Researcher: The target is the ribosome maturation factor RimM, and the binder is a 69-residue miniprotein.

The target sequence is: MKTQDLVVMGYVSGAFGVRGWVRIQADTEYADGLFDYPTWWIGREDSWQEYRVVEGKAQPKGVVAQLEGVDDRDVACALRGCEVAIPRSALPETGDNEFYWADLIGMAVSNPAGTAFGVVDSLMQTGANDVLVVRDGKQQTLIPFVKAFILDVDLQARRLTVDWEAGF

The starting binder is: SPEEDENRARIFLRAADWIEKRDPEIRAEYDLVEDGGEEYIELRVYKGDDIFLEFRFPPFVKKVFEENQ

Where do they meet?

Modeller: The site combines target strands bearing M124, V131, Q140, L142 and P144 with loops bearing the aromatic F149, W164 and F168. The binder faces it with its first helix and third strand. Every structure and outcome here is computed, and none has been confirmed by experiment.

Researcher: The first step pairs I19V with E54D. The binder's helix residue I19 rests on target F149 and W164, while strand residue E54 makes backbone hydrogen bonds with target T126 and G127.

Modeller: The modelled interface deteriorates, and the binder cannot be placed reliably. Both side chains get shorter, but neither change can be blamed alone.

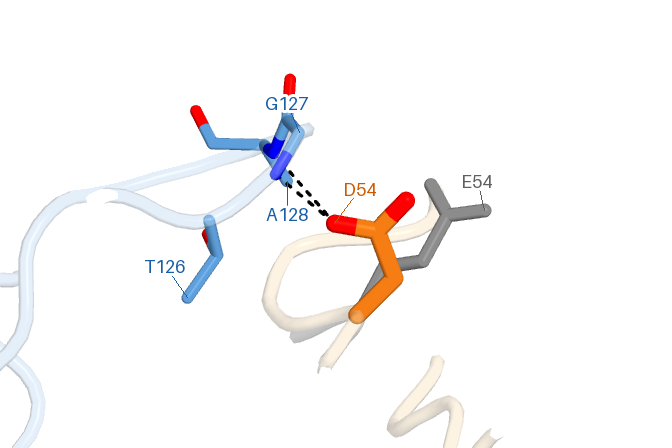
E54D is shown near target T126, G127 and A128, with the old side chain gray, the new one orange and target residues blue. Dashes in these pictures mark polar contacts in a single prediction; some don't hold up in repeat predictions, and the text doesn't count them.

Researcher: What about E54V alone, at that position against target G127?

Modeller: It deteriorates too, with no dependable pose. Valine can make the same backbone bonds, so glutamate's charge or reach may matter.

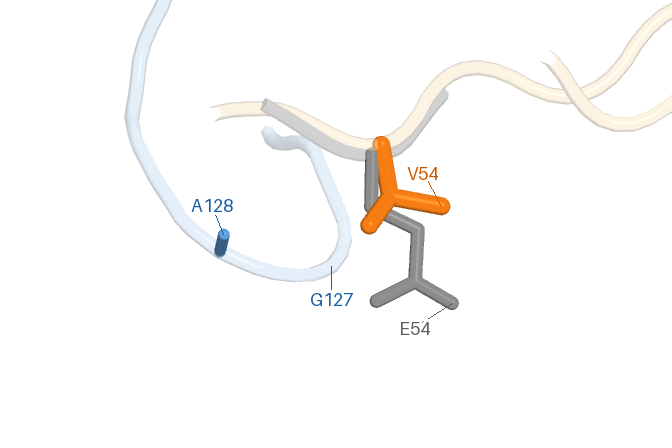
E54V is shown beside target G127 and A128.

Researcher: I11E changes a helix residue that leans on target L142. How does it fare?

Modeller: The modelled interface deteriorates, leaving the new contacts uncertain. A carboxylate is probably costly to bury against leucine.

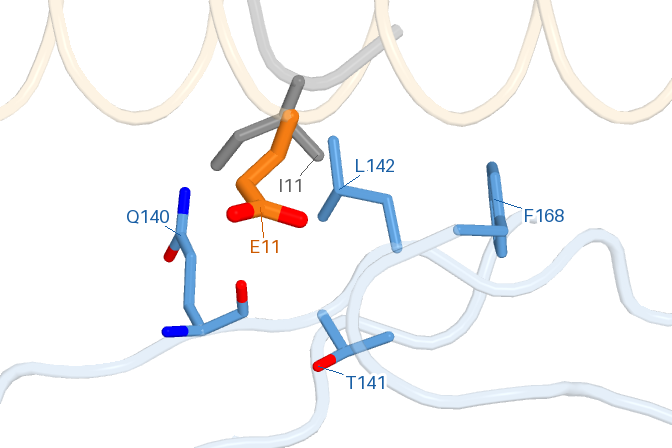
I11E appears with target Q140, T141, L142 and F168.

Researcher: Take W18Y with L53N. The helix's W18 touches target W164, E165 and F168, and the strand's L53 touches target P144.

Modeller: With this pair the modelled interface deteriorates, and no clear pose emerges. Both changes reduce nonpolar surface, and either could be responsible.

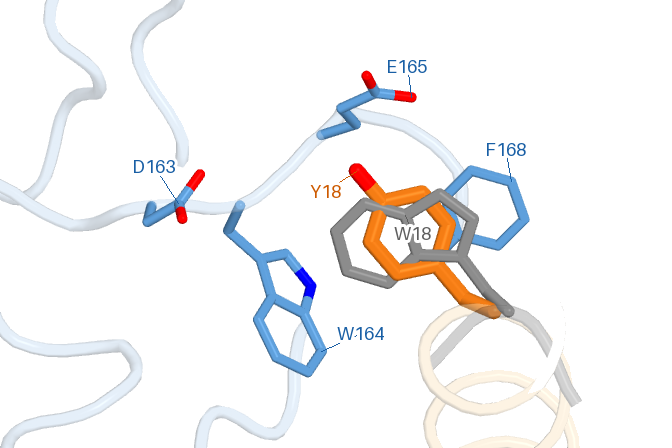
W18Y is overlaid on the earlier pose, near target W164, E165 and F168.

Researcher: And A15G, where the helix meets target W164?

Modeller: The result is a deterioration, with the placement unresolved. Glycine removes the methyl group facing that ring and may also loosen the helix.

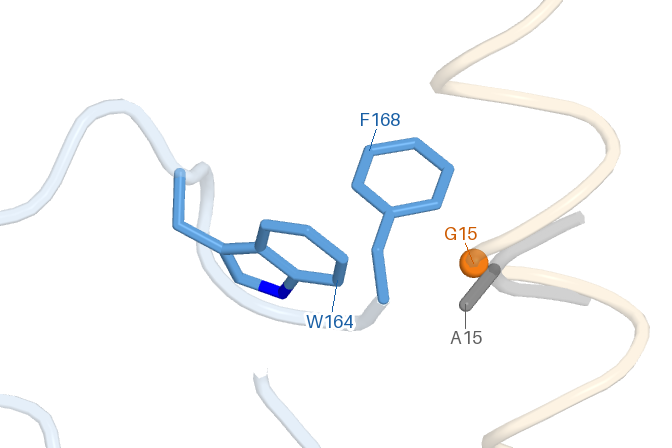
A15G is shown with target W164 and F168.

Researcher: R8M replaces a helix arginine that hydrogen-bonds to target Q140, lies against L142 and sits near the similarly charged R135.

Modeller: The modelled interface deteriorates, and the pose is uncertain. Methionine removes the charge repulsion, but losing arginine's hydrogen bonding may cost more.

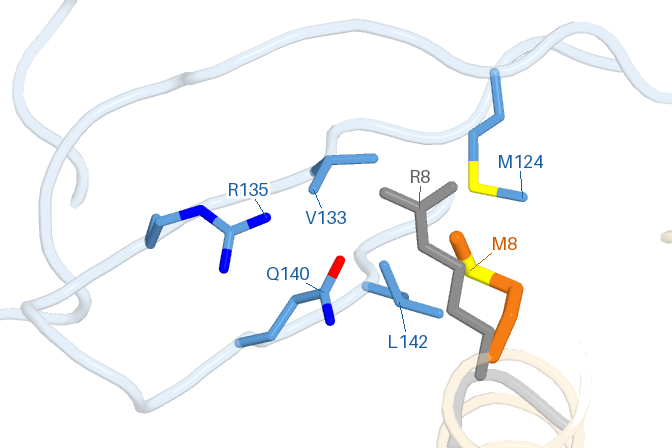
R8M is overlaid on the earlier pose, near target R135, Q140 and L142.

Researcher: How does R8L do, in the same spot by target Q140 and L142?

Modeller: Again the modelled interface deteriorates, without a trustworthy pose. Together, these variants suggest that nonpolar contact alone cannot replace arginine here.

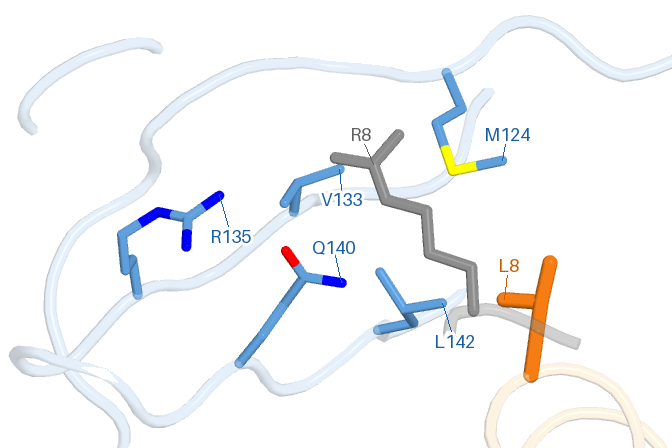
R8L appears among target M124, V133, R135, Q140 and L142.

Researcher: What does L53D do to the strand residue touching target P144?

Modeller: It makes the modelled interface deteriorate. No new contacts can be trusted, but charged aspartate probably suits both the proline ring and the binder's strand less well than leucine.

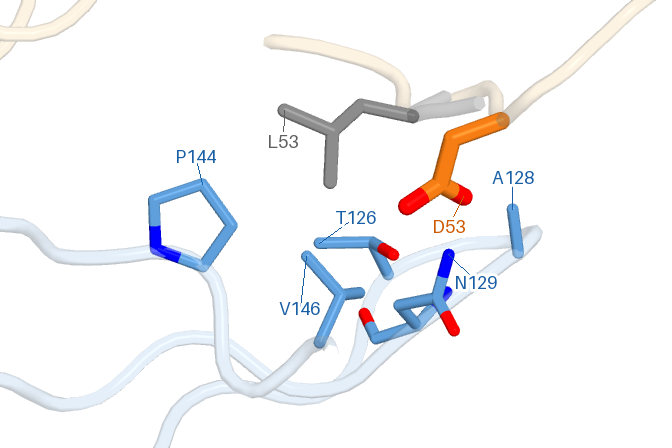
L53D is overlaid on the earlier pose, near target N129, P144 and V146.

Researcher: Still on the starting design, I19M changes the helix residue against target F149 and W164.

Modeller: The modelled interface improves greatly, and this becomes the working design. M19 touches F149 but no longer W164, and binder R14 gains contact with target F168. Flexible, unbranched methionine may let the helix settle better than a beta-branched residue does.

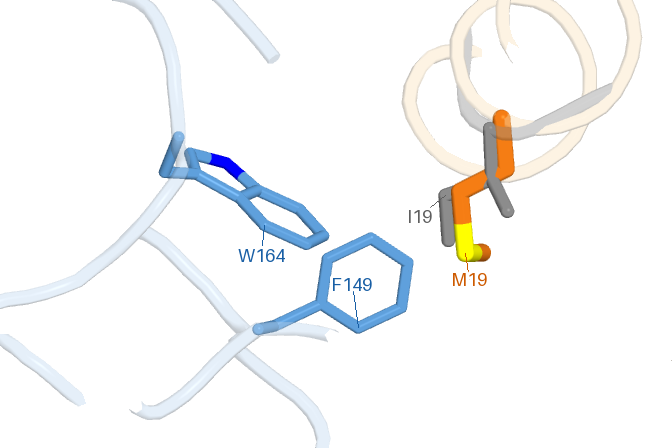
I19M is shown by target F149 and W164, with the old binder overlaid on the new pose.

Researcher: With M19 kept, consider A15I plus F52V. A15 faces target W164, while the strand's F52 touches target V146, A148 and F149 and has a backbone hydrogen bond to N129.

Modeller: A large deterioration follows, with no reliable placement. Isoleucine may crowd the helix contact, or valine may fail to cover the ring's nonpolar patch.

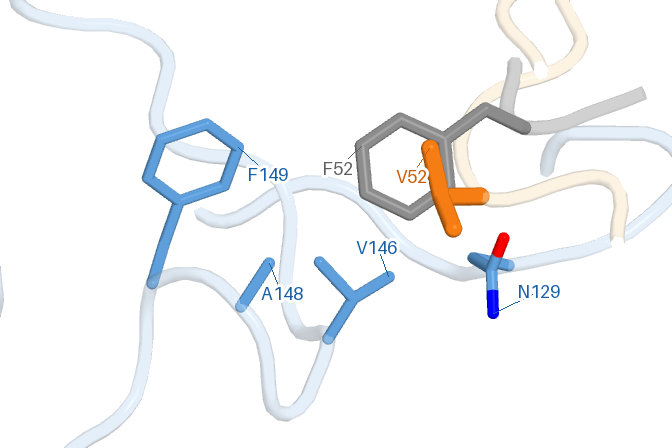
F52V is shown with target N129, V146, A148 and F149.

Researcher: What of R14F, at the helix position now resting on target F168?

Modeller: The modelled interface deteriorates sharply, and the pose is unclear. An aromatic neighbour does not guarantee useful stacking, and arginine's flexibility or polar tip may be needed.

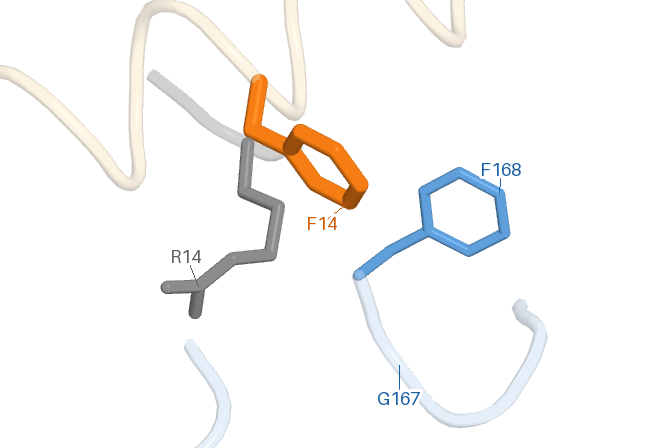
R14F appears beside target G167 and F168.

Researcher: Now E54V comes with M19 present. Here E54 lies against target G127, their backbones hydrogen-bonded.

Modeller: The modelled interface deteriorates greatly. Valine keeps the backbone bond but loses the packing against G127. Binder R14 also leaves target F168, although binder W18 gains target F149. The side chain may therefore influence how the whole binder sits.

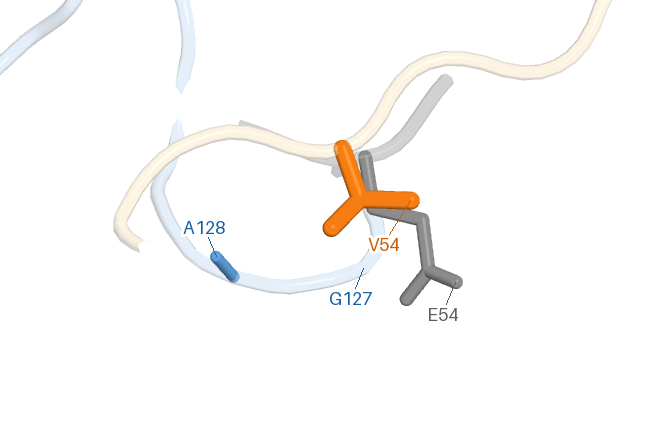
E54V is shown next to target G127 and A128.

Researcher: F52T and E54L both alter the strand, where F52 meets target N129, V146, A148 and F149, and E54 meets G127.

Modeller: Together they make the modelled interface deteriorate severely, leaving no credible pose. Losing the ring, the glutamate or both could explain it.

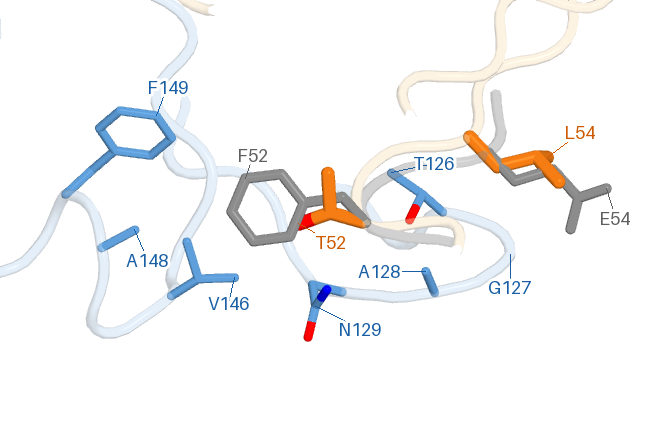
F52T and E54L are overlaid on the earlier pose, near target G127, N129, V146 and F149.

Researcher: And I11A? In the working design, that helix isoleucine touches target Q140 and L142.

Modeller: The modelled interface improves, so A11 is carried forward. Alanine keeps both contacts. Binder E4 and D5 gain salt bridges to target R135 and R19 respectively, and binder R14 hydrogen-bonds to the backbone of Q140. Meanwhile, binder F12 loses target V131, and E54 loses G127. A small, uncharged residue may let the helix shift toward those polar partners.

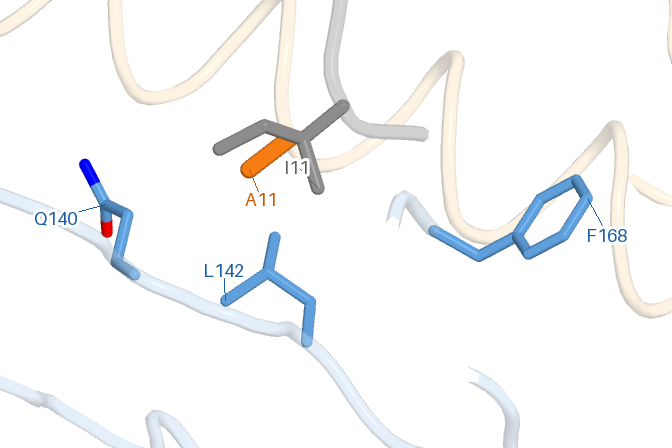
I11A appears with target Q140, L142 and F168.

Researcher: The next step combines F12A and W18F on the helix. F12 touches target M124 and L142. W18 touches target F149, D163, W164, E165 and F168, and hydrogen-bonds to D163's backbone.

Modeller: This improves the modelled interface, and both changes join the working design. A12 only grazes L142, while F18 gives up D163 but keeps the other neighbours. Binder R8 gains packing against target V133 and Q140, and binder F55 against T126. Less bulk may allow a closer fit, though the credit cannot be divided.

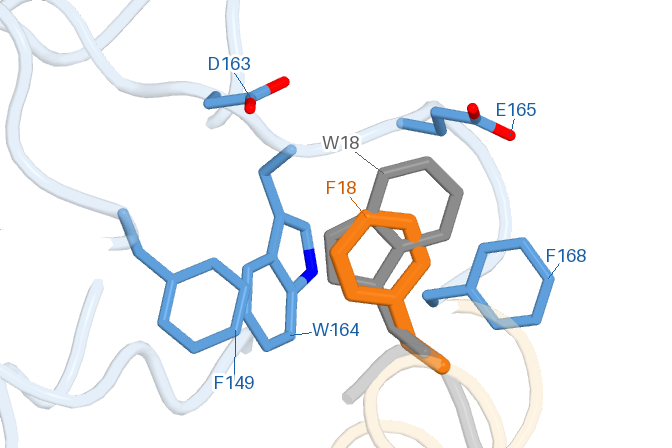
W18F is shown among target F149, D163, W164, E165 and F168.

Researcher: D17R reverses the charge of a helix residue that just brushes target F168.

Modeller: The modelled interface is essentially unchanged, so D17 stays. Arginine also only skims F168, which suggests a peripheral position.

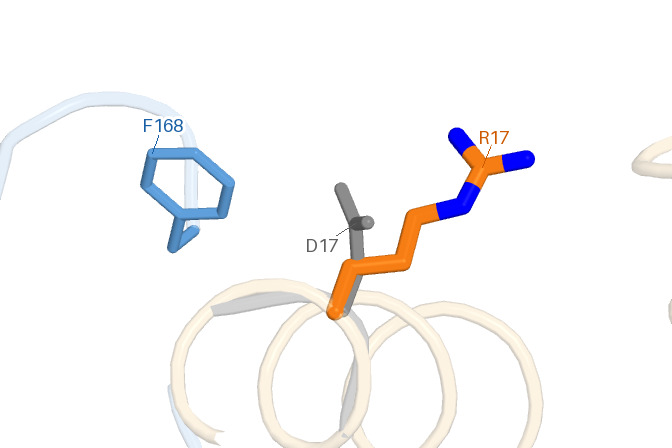
D17R appears beside target F168.

Researcher: How about R14T? The arginine lies on target F168 and hydrogen-bonds to the backbone of Q140.

Modeller: The modelled interface deteriorates markedly. Threonine keeps F168 but loses the hydrogen bond, probably for lack of reach. Contacts appear elsewhere, including binder M19 with target W164, but binder R8, F52 and L53 lose target M124, N129 and P144 respectively.

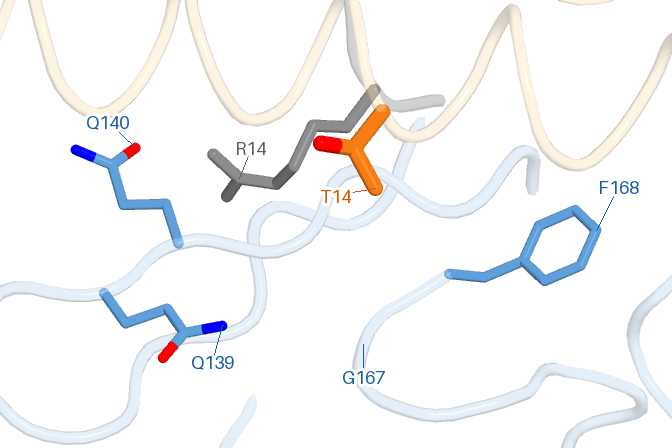
R14T is shown with target Q139, Q140, G167 and F168.

Researcher: And A15V, where the helix alanine now sits against target L142 and W164?

Modeller: Here the modelled interface deteriorates. Valine keeps both neighbours and adds target P144, but binder R8, M19 and L53 lose packing against target Q140, P144 and V131 respectively. Given the glycine result too, alanine seems to be the size that fits.

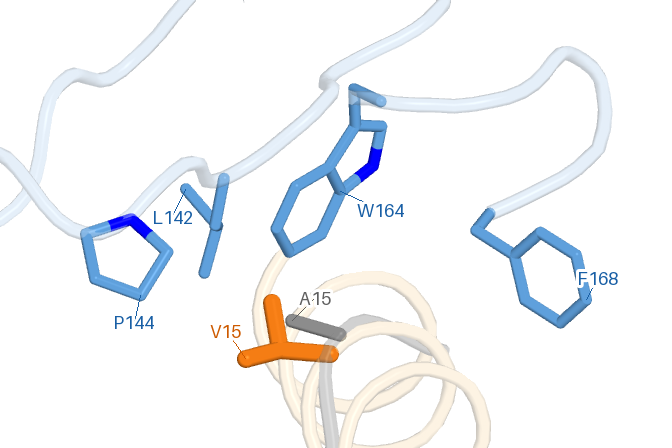
A15V appears among target L142, P144, W164 and F168.

Researcher: Which design is best overall?

Modeller: The one carrying I11A, F12A, W18F and I19M. Its interface is confidently predicted and greatly improved over the start.

Its sequence is: SPEEDENRARAALRAADFMEKRDPEIRAEYDLVEDGGEEYIELRVYKGDDIFLEFRFPPFVKKVFEENQ

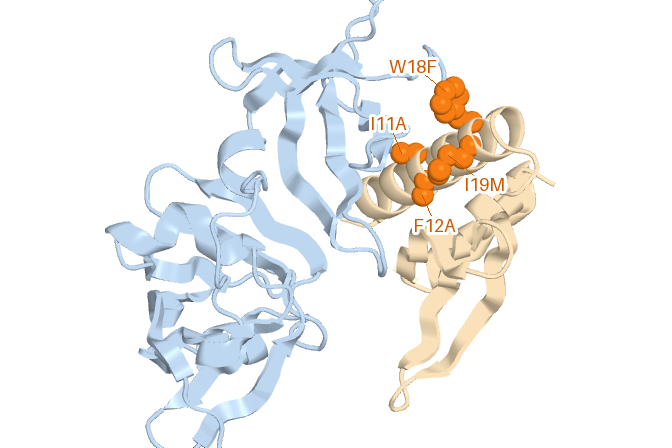
The whole final complex has the target pale blue, the binder pale orange and the side chains that differ from the start as orange spheres.

Researcher: So what does this target want from a binder?

Modeller: The predictions favor a helix with small side chains facing target L142: alanine at binder positions 11 and 15, and perhaps 12. Beside them, flexible M19 and aromatic F18 meet the target's aromatic patch, though F18 and A12 are supported only as a pair. Arginines at 8 and 14 combine packing with hydrogen bonds to target Q140, and R8 also forms a salt bridge with target E55.

Binder E3, E4, D5 and R22 pair with target K138, R135, R19 and D163 respectively, although no step tests them. On the strand, nonpolar F52, L53 and F55 cover target M124, V131, P144 and V146, with only L53 tested alone. Glutamate is favored at 54, for reasons the final contacts do not explain.

The predictions argue against acidic residues at 11 or 53, glycine or extra bulk at 15, valine at 54, and trading either R8 or R14 for a shorter or nonpolar side chain.